Refining a helical minibinder against a bacterial ABC-type ATPase

The target was a bacterial ABC-type ATPase with a predicted acetyltransferase domain, and the sequence used may represent just one domain. The starting binder was a 91-residue helical miniprotein.

Target sequence: MGKRLSKKVKFLLQKSRESALLAVEIYNKPNMTFRSGGYIVLMIIAWTSLFHAIFERQKVKYFYKNKGGRYIRVDSEKKAWELKKCLNKYFKNNNPPERKNL

Starting binder: MSKQKKILKKFLKAAVALMKDPKSKKNAKKFDKALEKVVINSDPELVNNAFILGAQIMISGPGKKSEKKYLKLIDKLPKMDIFDLFEELQQ

Structure prediction before any mutation:
């Protein structure tokens, strides 16, 4: 596997950065009553985009399929895995680090 | 370990710099290149540690912990994993 990253991988990493920066802006706002809610949503998007970049580089198809083996689509775009699915797929196949008595 | 430490240190430094000046295109480019190294070397331990440290930096804010303190965390990498962090943040 070469060290060159595709434009799609780089785009996914930019999306991750932009979501994380917005999360930081929300977290640092004064008088924010529920900053954790907005922060968490944007951090989830940022983490999800990072895993999509990893999967894209590894050529893992990170999209849902129906029973017929066709990709499920929302507004003409494939429905991508959300963060929880990404974590399960990535760490189930690669063993999670440092878990006590599991 | 030294390769993973180098990648984590670059990621950490780039994250801190970007948080101090979020509008800097130079810092954004450095942060993106640091993330590219995480993707290229996407070992589960590296990925877990990068996100745990990144989340800790974001929660603490740019002015609360020095880069030096974050670098020390690399040596004692947290016992928490990304699943535990995800659950904690949703409280």
């Amino acid at each position: 596997m070469g060290k060159r990253l595709s434009k799609k991988v780089k785009f996914l990493l930019q999306k991750s950065r932009e979501s994380a920066l917005l999360a930081v802006e929300i977290y640092n706002k004064p008088n924010m009553t529920f900053r954790s809610g907005g922060y968490i949503v944007l951090m989830i998007i940022a983490w999800t985009s990072l895993f999509h970049a990893i999967f894209e580089r590894q050529k893992v198809k990170y999209f849902y399929k129906n029973k017929g083996g066709r990709y499920i689509r929302v507004d003409s775009e494939k429905k991508a895995w959300e963060l929880k699915k990404c974590l399960n797929k990535y760490f189930k196949n690669n063993n999670p680090p440092e878990r006590k008595n599991l | 370990m030294s390769k993973q430490k180098k990648i984590l240190k670059k990621f950490l430094k780039a994250a801190v710099a970007l948080m101090k000046d979020p509008k800097s295109k130079k810092n954004a480019k450095k942060f993106d290149k640091a993330l590219e190294k995480v993707v290229i070397n996407s070992d589960p331990e590296l990925v877990n540690n990068a996100f745990i440290l990144g989340a800790q930096i974001m929660i603490s804010g740019p002015g609360k912990k020095s880069e030096k303190k974050y670098l020390k965390l690399i040596d004692k990498l947290p016992k928490m994993d990304i699943f535990d962090l995800f659950e904690e943040l949703q409280q």

The site was mostly helical. On the target, Leu13, Leu21, Val24 and Ile54 offered aliphatic surface, Tyr39, Trp47, Phe51, Tyr90 and Phe91 offered aromatic rings, and Arg17 and Arg57 supplied positive charge.

All structures and outcomes here were computed by structure prediction, and none was measured. Each variant was built on, and compared with, the best design so far, called the template. Mutations always refer to the binder.

1. The first variant combined Ala28Lys in helix 2 with Ser42Ala in the following loop. Ala28 had rested on target Arg17, while Ser42 had touched target Ile54 and hydrogen-bonded to Gln58 and, through backbone, Tyr90. The variant ranked higher and became the template. Lys28 reached target Leu21 as well as Arg17, and Ala42 kept Ile54 but lost the hydrogen bonds. Lysine's long hydrocarbon stem may have added enough packing to offset the nearby like charge, though either mutation could have driven the gain.

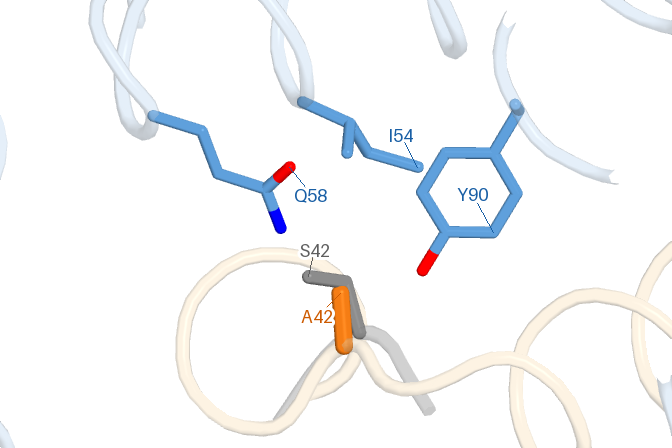
Ser42Ala beside target Ile54, Gln58 and Tyr90, with the old side chain gray, the new one orange and target residues blue. Only one of the repeated predictions is pictured each time, with dashes for its possible hydrogen bonds; the description keeps to bonds found in a majority of the models.

2. Asn48Ile altered a helix 3 residue lying against target Phe91, and Pro62Val a loop residue against target Tyr27 and Tyr39. The pair ranked far lower, with no reliable placement of the binder. Losing proline's rigidity or crowding Phe91 with a branched side chain might have been responsible.

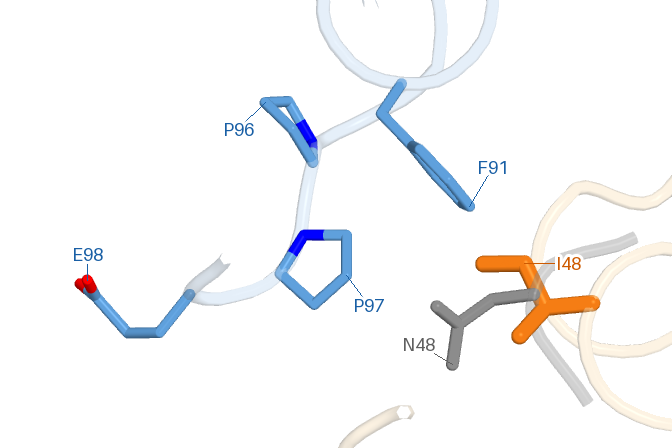
Asn48Ile near target Phe91, Pro96, Pro97 and Glu98.

3. Met19Gln, Leu35Ile and Pro78Val came next. Leu35, in helix 2, had nestled against target Leu13 and Leu50, whereas Met19 in helix 1 and Pro78 in helix 4 had only grazed target Val24 and Glu98, respectively. Predicted binding weakened sharply, and the pose became uncertain. Isoleucine branches closer to the backbone than leucine and may have fitted poorly, but its effect was not isolated.

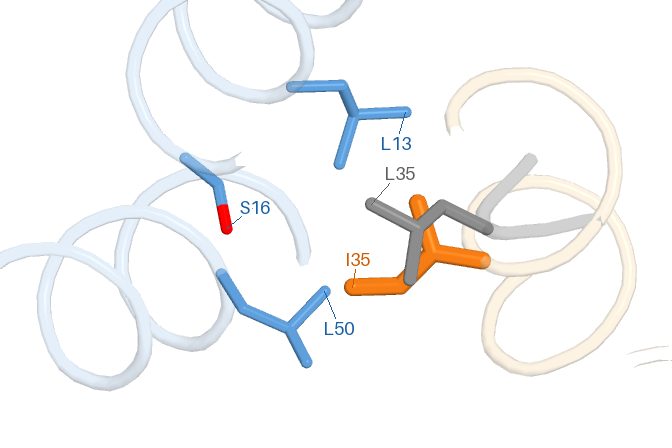
Leu35Ile, overlaid on the template's pose, with target Leu13, Ser16 and Leu50.

4. Phe51Met, Ala55Asn and Ile59Ala all fell in helix 3. Phe51 had contacted target Trp47 and Leu83, Ala55 had brushed Trp47, and Ile59 had lacked a steady partner. This set was predicted to strengthen binding and was carried forward. Met51 lay against target Trp47 and Phe51, Asn55 packed against Trp47 and hydrogen-bonded to target Tyr39, and Ala59 met Tyr39 through packing and a backbone hydrogen bond. A flexible methionine and a smaller residue at 59 plausibly let the helix settle against these rings.

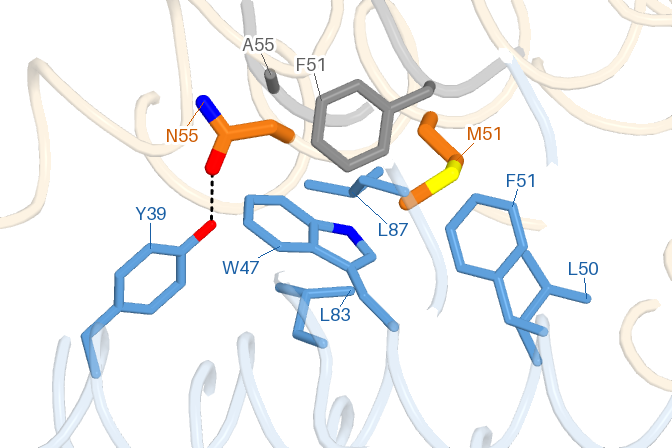
Phe51Met and Ala55Asn among target Tyr39, Trp47, Leu50, Phe51, Leu83 and Leu87.

5. Val39Ser was paired with Leu85Met. Val39, in helix 2, had sat among target Leu13, Ala53, Ile54 and Arg57, and Leu85, in helix 5, against target Trp47. The variant ranked much lower and gave no dependable complex. A small polar serine probably could not fill the largely nonpolar pocket as valine had, although Leu85Met may have contributed.

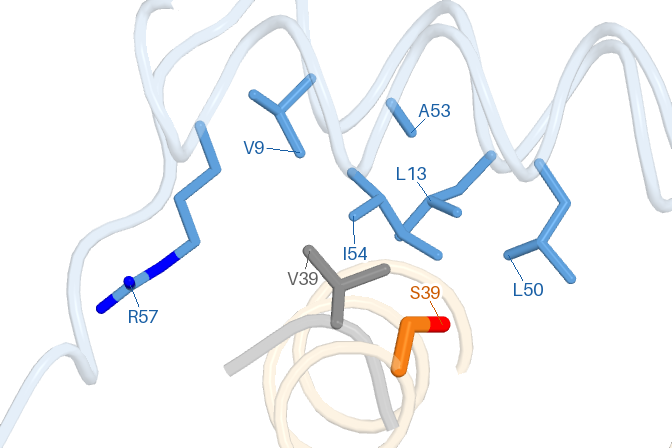
Val39Ser, overlaid on the template's pose, with target Leu13, Ala53, Ile54 and Arg57.

6. Lys37Asp changed a helix 2 residue with no regular target contact, and Asp43Thr a loop residue that skimmed target Tyr90. The ranking was essentially unchanged, so the template stayed. Asp37 still had no partner and Thr43 still skimmed Tyr90, suggesting that both side chains were peripheral. The hydrogen bond from binder Asn55 to target Tyr39 disappeared without evident cost.

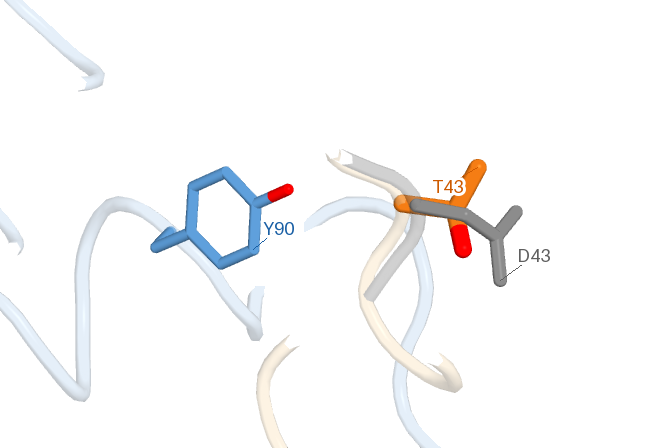
Asp43Thr next to target Tyr90.

7. Met19Ala, Asn41Gln and Lys79Arg were tested together. Only Met19 had had a steady partner, target Val24. This variant ranked lower. Ala19 no longer reached the target, Gln41 stayed out of contact, and Arg79 just brushed target Asn101. Binder Met58 also lost its packing with target Tyr39, and Ala59 its hydrogen bond. These losses at one end of the site likely outweighed a regained contact between binder Leu35 and target Leu50.

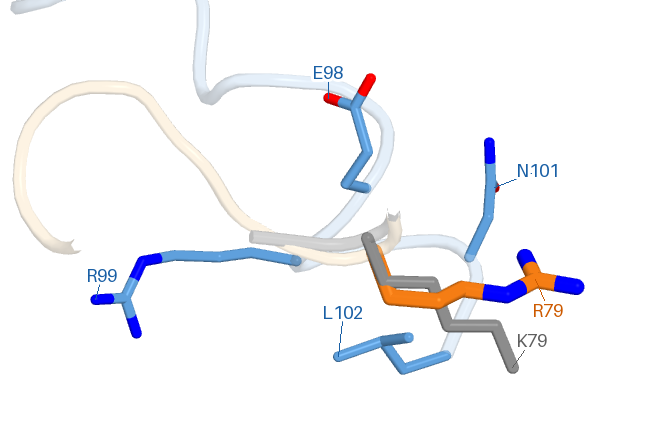
Lys79Arg near target Glu98, Arg99, Asn101 and Leu102.

8. Leu18Ile, Lys28Arg and Ile82Leu were all conservative mutations. Leu18, in helix 1, had touched target Arg17 and Leu21; Lys28 had lain along Arg17; and Ile82, in helix 5, had touched target Leu87 and Phe91. Binding was predicted to weaken. Ile18 and Leu82 kept those partners, with Leu82 adding target Pro96. Arg28 traded packing on Arg17 for Leu21 and formed a salt bridge with target Glu18, while remaining near Arg17's charge. The contacts did not clearly explain the decline.

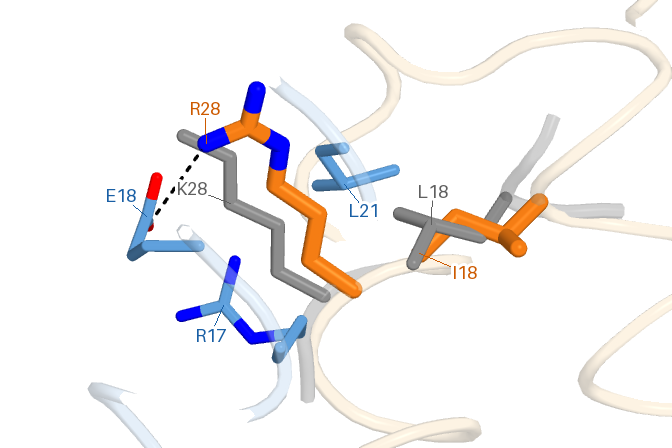
Lys28Arg and Leu18Ile facing target Arg17, Glu18 and Leu21.

9. Pro22His replaced a loop residue at the fringe of target Leu21, and Leu35Met a residue resting on target Leu13. The result ranked level with the template, which was retained. His22 made fuller contact with Leu21, and Met35 reached target Leu50 as well as Leu13. Methionine's flexible nonpolar chain seemed acceptable here, but the extra contacts brought no net benefit.

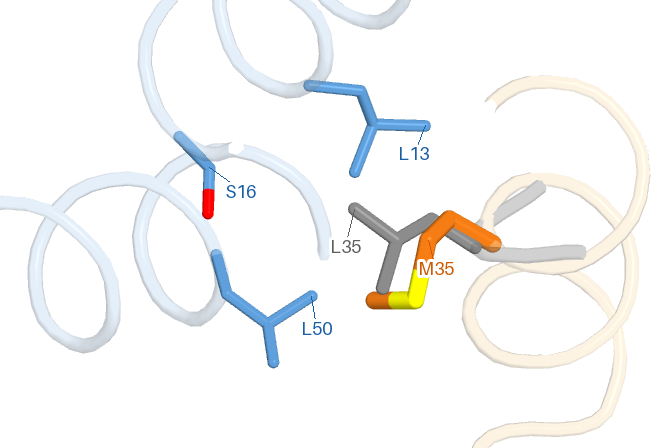
Leu35Met with target Leu13, Ser16 and Leu50.

10. Val39Ile enlarged the residue held by target Leu13, Ala53, Ile54 and Arg57, while Lys79Arg and Asp84Arg changed positions without stable contacts. The ranking fell steeply, and no trustworthy pose emerged. Lys79Arg had been compatible with a pose in variant 7, which pointed to the other two mutations. Together with the serine result, this suggested a pocket sensitive to size as well as polarity.

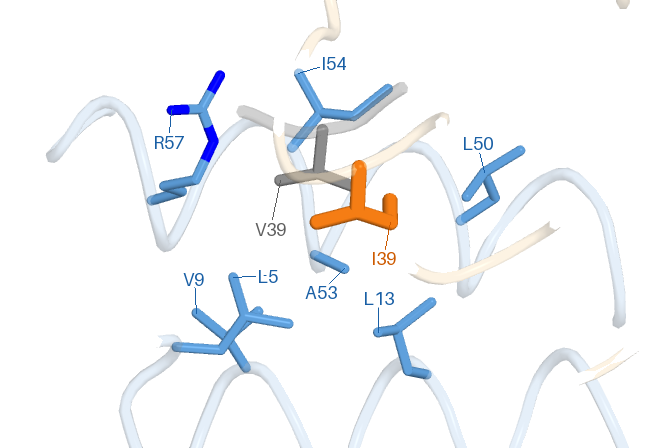
Val39Ile surrounded by target Leu13, Leu50, Ala53, Ile54 and Arg57.

11. Met19Phe, Lys28Phe and Ile40Tyr put aromatic rings where the old residues had touched target Val24, Arg17 and Leu5, respectively. They were predicted to weaken binding greatly, leaving the binder's position unresolved. The rigid rings may have been too bulky for surfaces previously met by aliphatic chains, though no single one could be blamed.

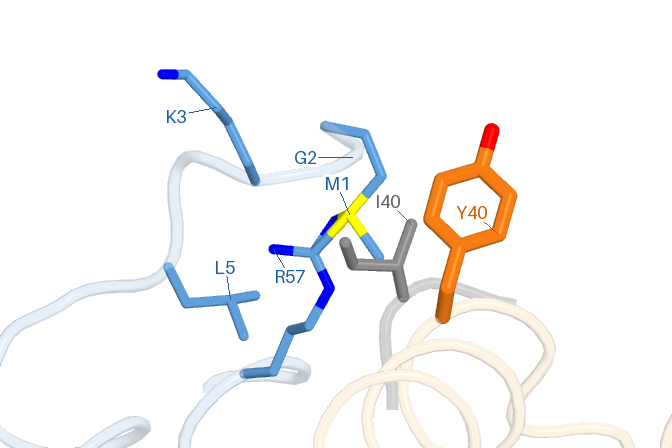
Ile40Tyr near target Met1, Gly2, Lys3, Leu5 and Arg57.

12. Val47Phe was joined by Ile82Met and Glu87Tyr. Val47, in helix 3, had fitted among target Phe51, Ile54 and Tyr90, Ile82 had met target Leu87 and Phe91, and Glu87 had had no lasting contact. The variant ranked far below the template and could not be placed with confidence. Phenylalanine overfilling valine's space was one plausible cause.

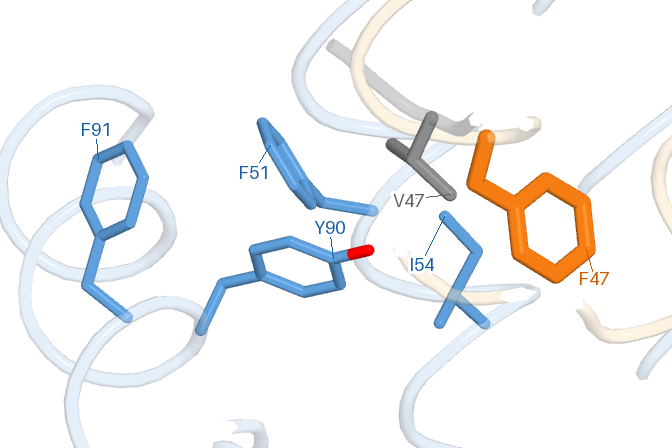
Val47Phe among target Phe51, Ile54, Tyr90 and Phe91.

13. Leu35Met returned alongside Glu36Met and Phe86Trp. Leu35 had contacted target Leu13, Glu36 target Leu5 and Leu13, and Phe86, in helix 5, target Ile44, Leu83 and Leu87. A large drop in predicted binding followed, with no credible pose. Since Met35 had been tolerated in variant 9, the lost charge at 36 or the larger ring at 86 was the likelier cause.

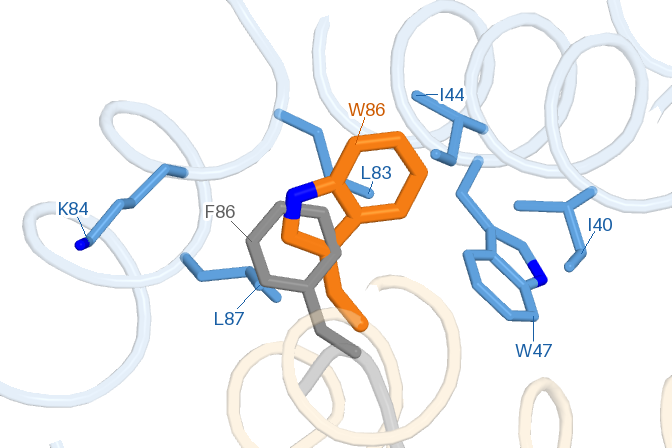
Phe86Trp, overlaid on the template's pose, with target Ile44, Trp47, Leu83 and Leu87.

14. Val39Gly, Ile40Thr and Ala42Val clustered around the end of helix 2. Val39 had occupied its pocket beside target Ile54, Ile40 had touched target Leu5, and Ala42 had lightly met target Ile54, Gln58 and Tyr90. This combination ranked far lower and lacked a well-defined complex. Glycine would be expected to empty the pocket and loosen the helix, while threonine offers less nonpolar surface than isoleucine.

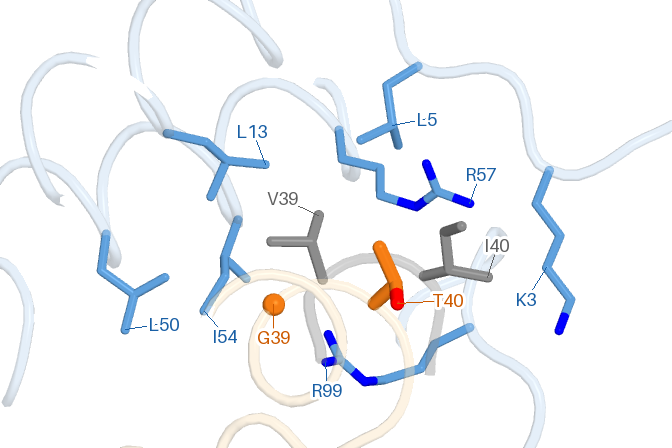
Val39Gly and Ile40Thr near target Leu5, Leu13, Ile54 and Arg57.

15. Leu18Met, Ala42Leu and Val47Ala were introduced together. Leu18 had packed against target Arg17 and Leu21, Ala42 had sat at the edge of target Ile54, Gln58 and Tyr90, and Val47 had met target Phe51, Ile54 and Tyr90. Predicted binding was much weaker, and the docking was unreliable. Alanine may have underfilled the space that phenylalanine seemed to overfill, and leucine may have crowded the loop.

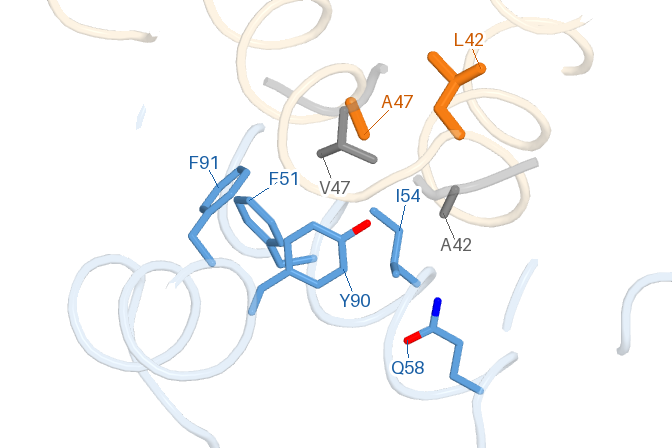
Val47Ala and Ala42Leu, overlaid on the template's pose, with target Phe51, Ile54, Gln58 and Tyr90.

16. Phe31Tyr, Met58Leu and Pro78Ser were combined. Phe31, in helix 2, had lain against target Arg17, Met58, in helix 3, against target Val24 and Tyr39, and Pro78 had made no consistent contact. The variant ranked higher and replaced the template. Tyr31 stayed on Arg17, Ser78 remained out of contact, and Leu58 shifted to target Met43 and Trp47. Leucine may have suited that hydrophobic patch, although its contribution was not separated from the others. Binder Asn55 lost its hydrogen bond to target Tyr39.

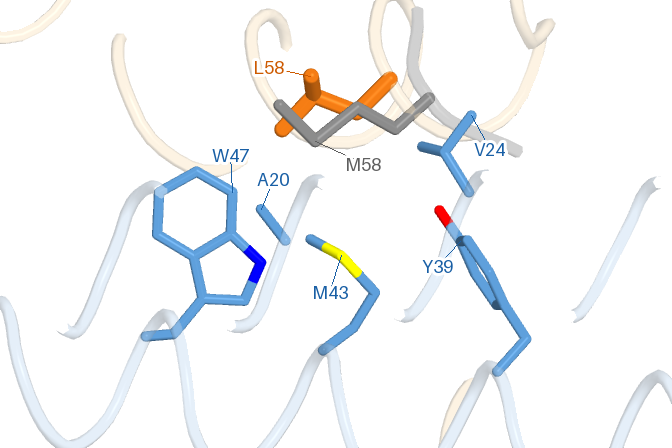
Met58Leu with target Ala20, Val24, Tyr39, Met43 and Trp47.

Variant 16 was the best design overall, ranking far above the start with a confidently predicted interface. It carried Ala28Lys, Phe31Tyr, Ser42Ala, Phe51Met, Ala55Asn, Met58Leu, Ile59Ala and Pro78Ser.

Final binder: MSKQKKILKKFLKAAVALMKDPKSKKNKKKYDKALEKVVINADPELVNNAMILGNQILASGPGKKSEKKYLKLIDKLSKMDIFDLFEELQQ

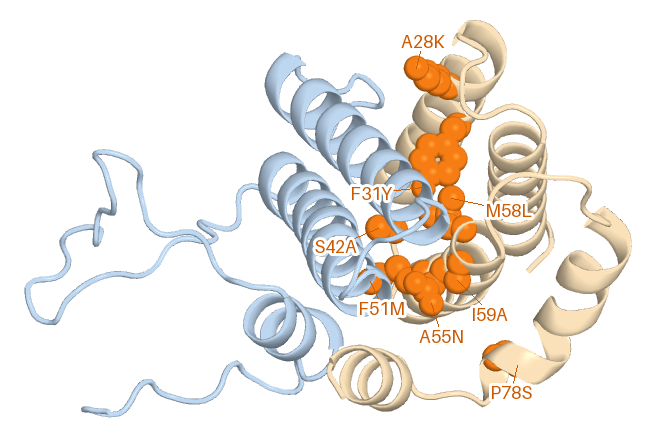
The final complex, with the target pale blue, the binder pale orange and side chains that differ from the start shown as orange spheres.

The predictions favored closely fitted nonpolar side chains at the center of this site. Binder Val39 sat among target Leu13, Ala53, Ile54 and Arg57, and binder Val47 among target Phe51, Ile54 and Tyr90. Every variant that replaced either valine ranked far lower, though each also carried other mutations. Binder Met51 and Leu58 covered target Trp47, while binder Ile82, Phe83 and Phe86 covered the patch around target Leu87 and Phe91.

Around target Arg17, the favored arrangement was Leu18, Lys28, an aromatic ring at 31 and a salt bridge from Asp32. The best designs also kept Met19 against target Val24, Ile40 against target Leu5, and alanine at 42 and 59. The predictions argued against resizing the valines, enlarging position 42, adding several bulky rings at once, or assuming that a new contact or salt bridge would make a better design.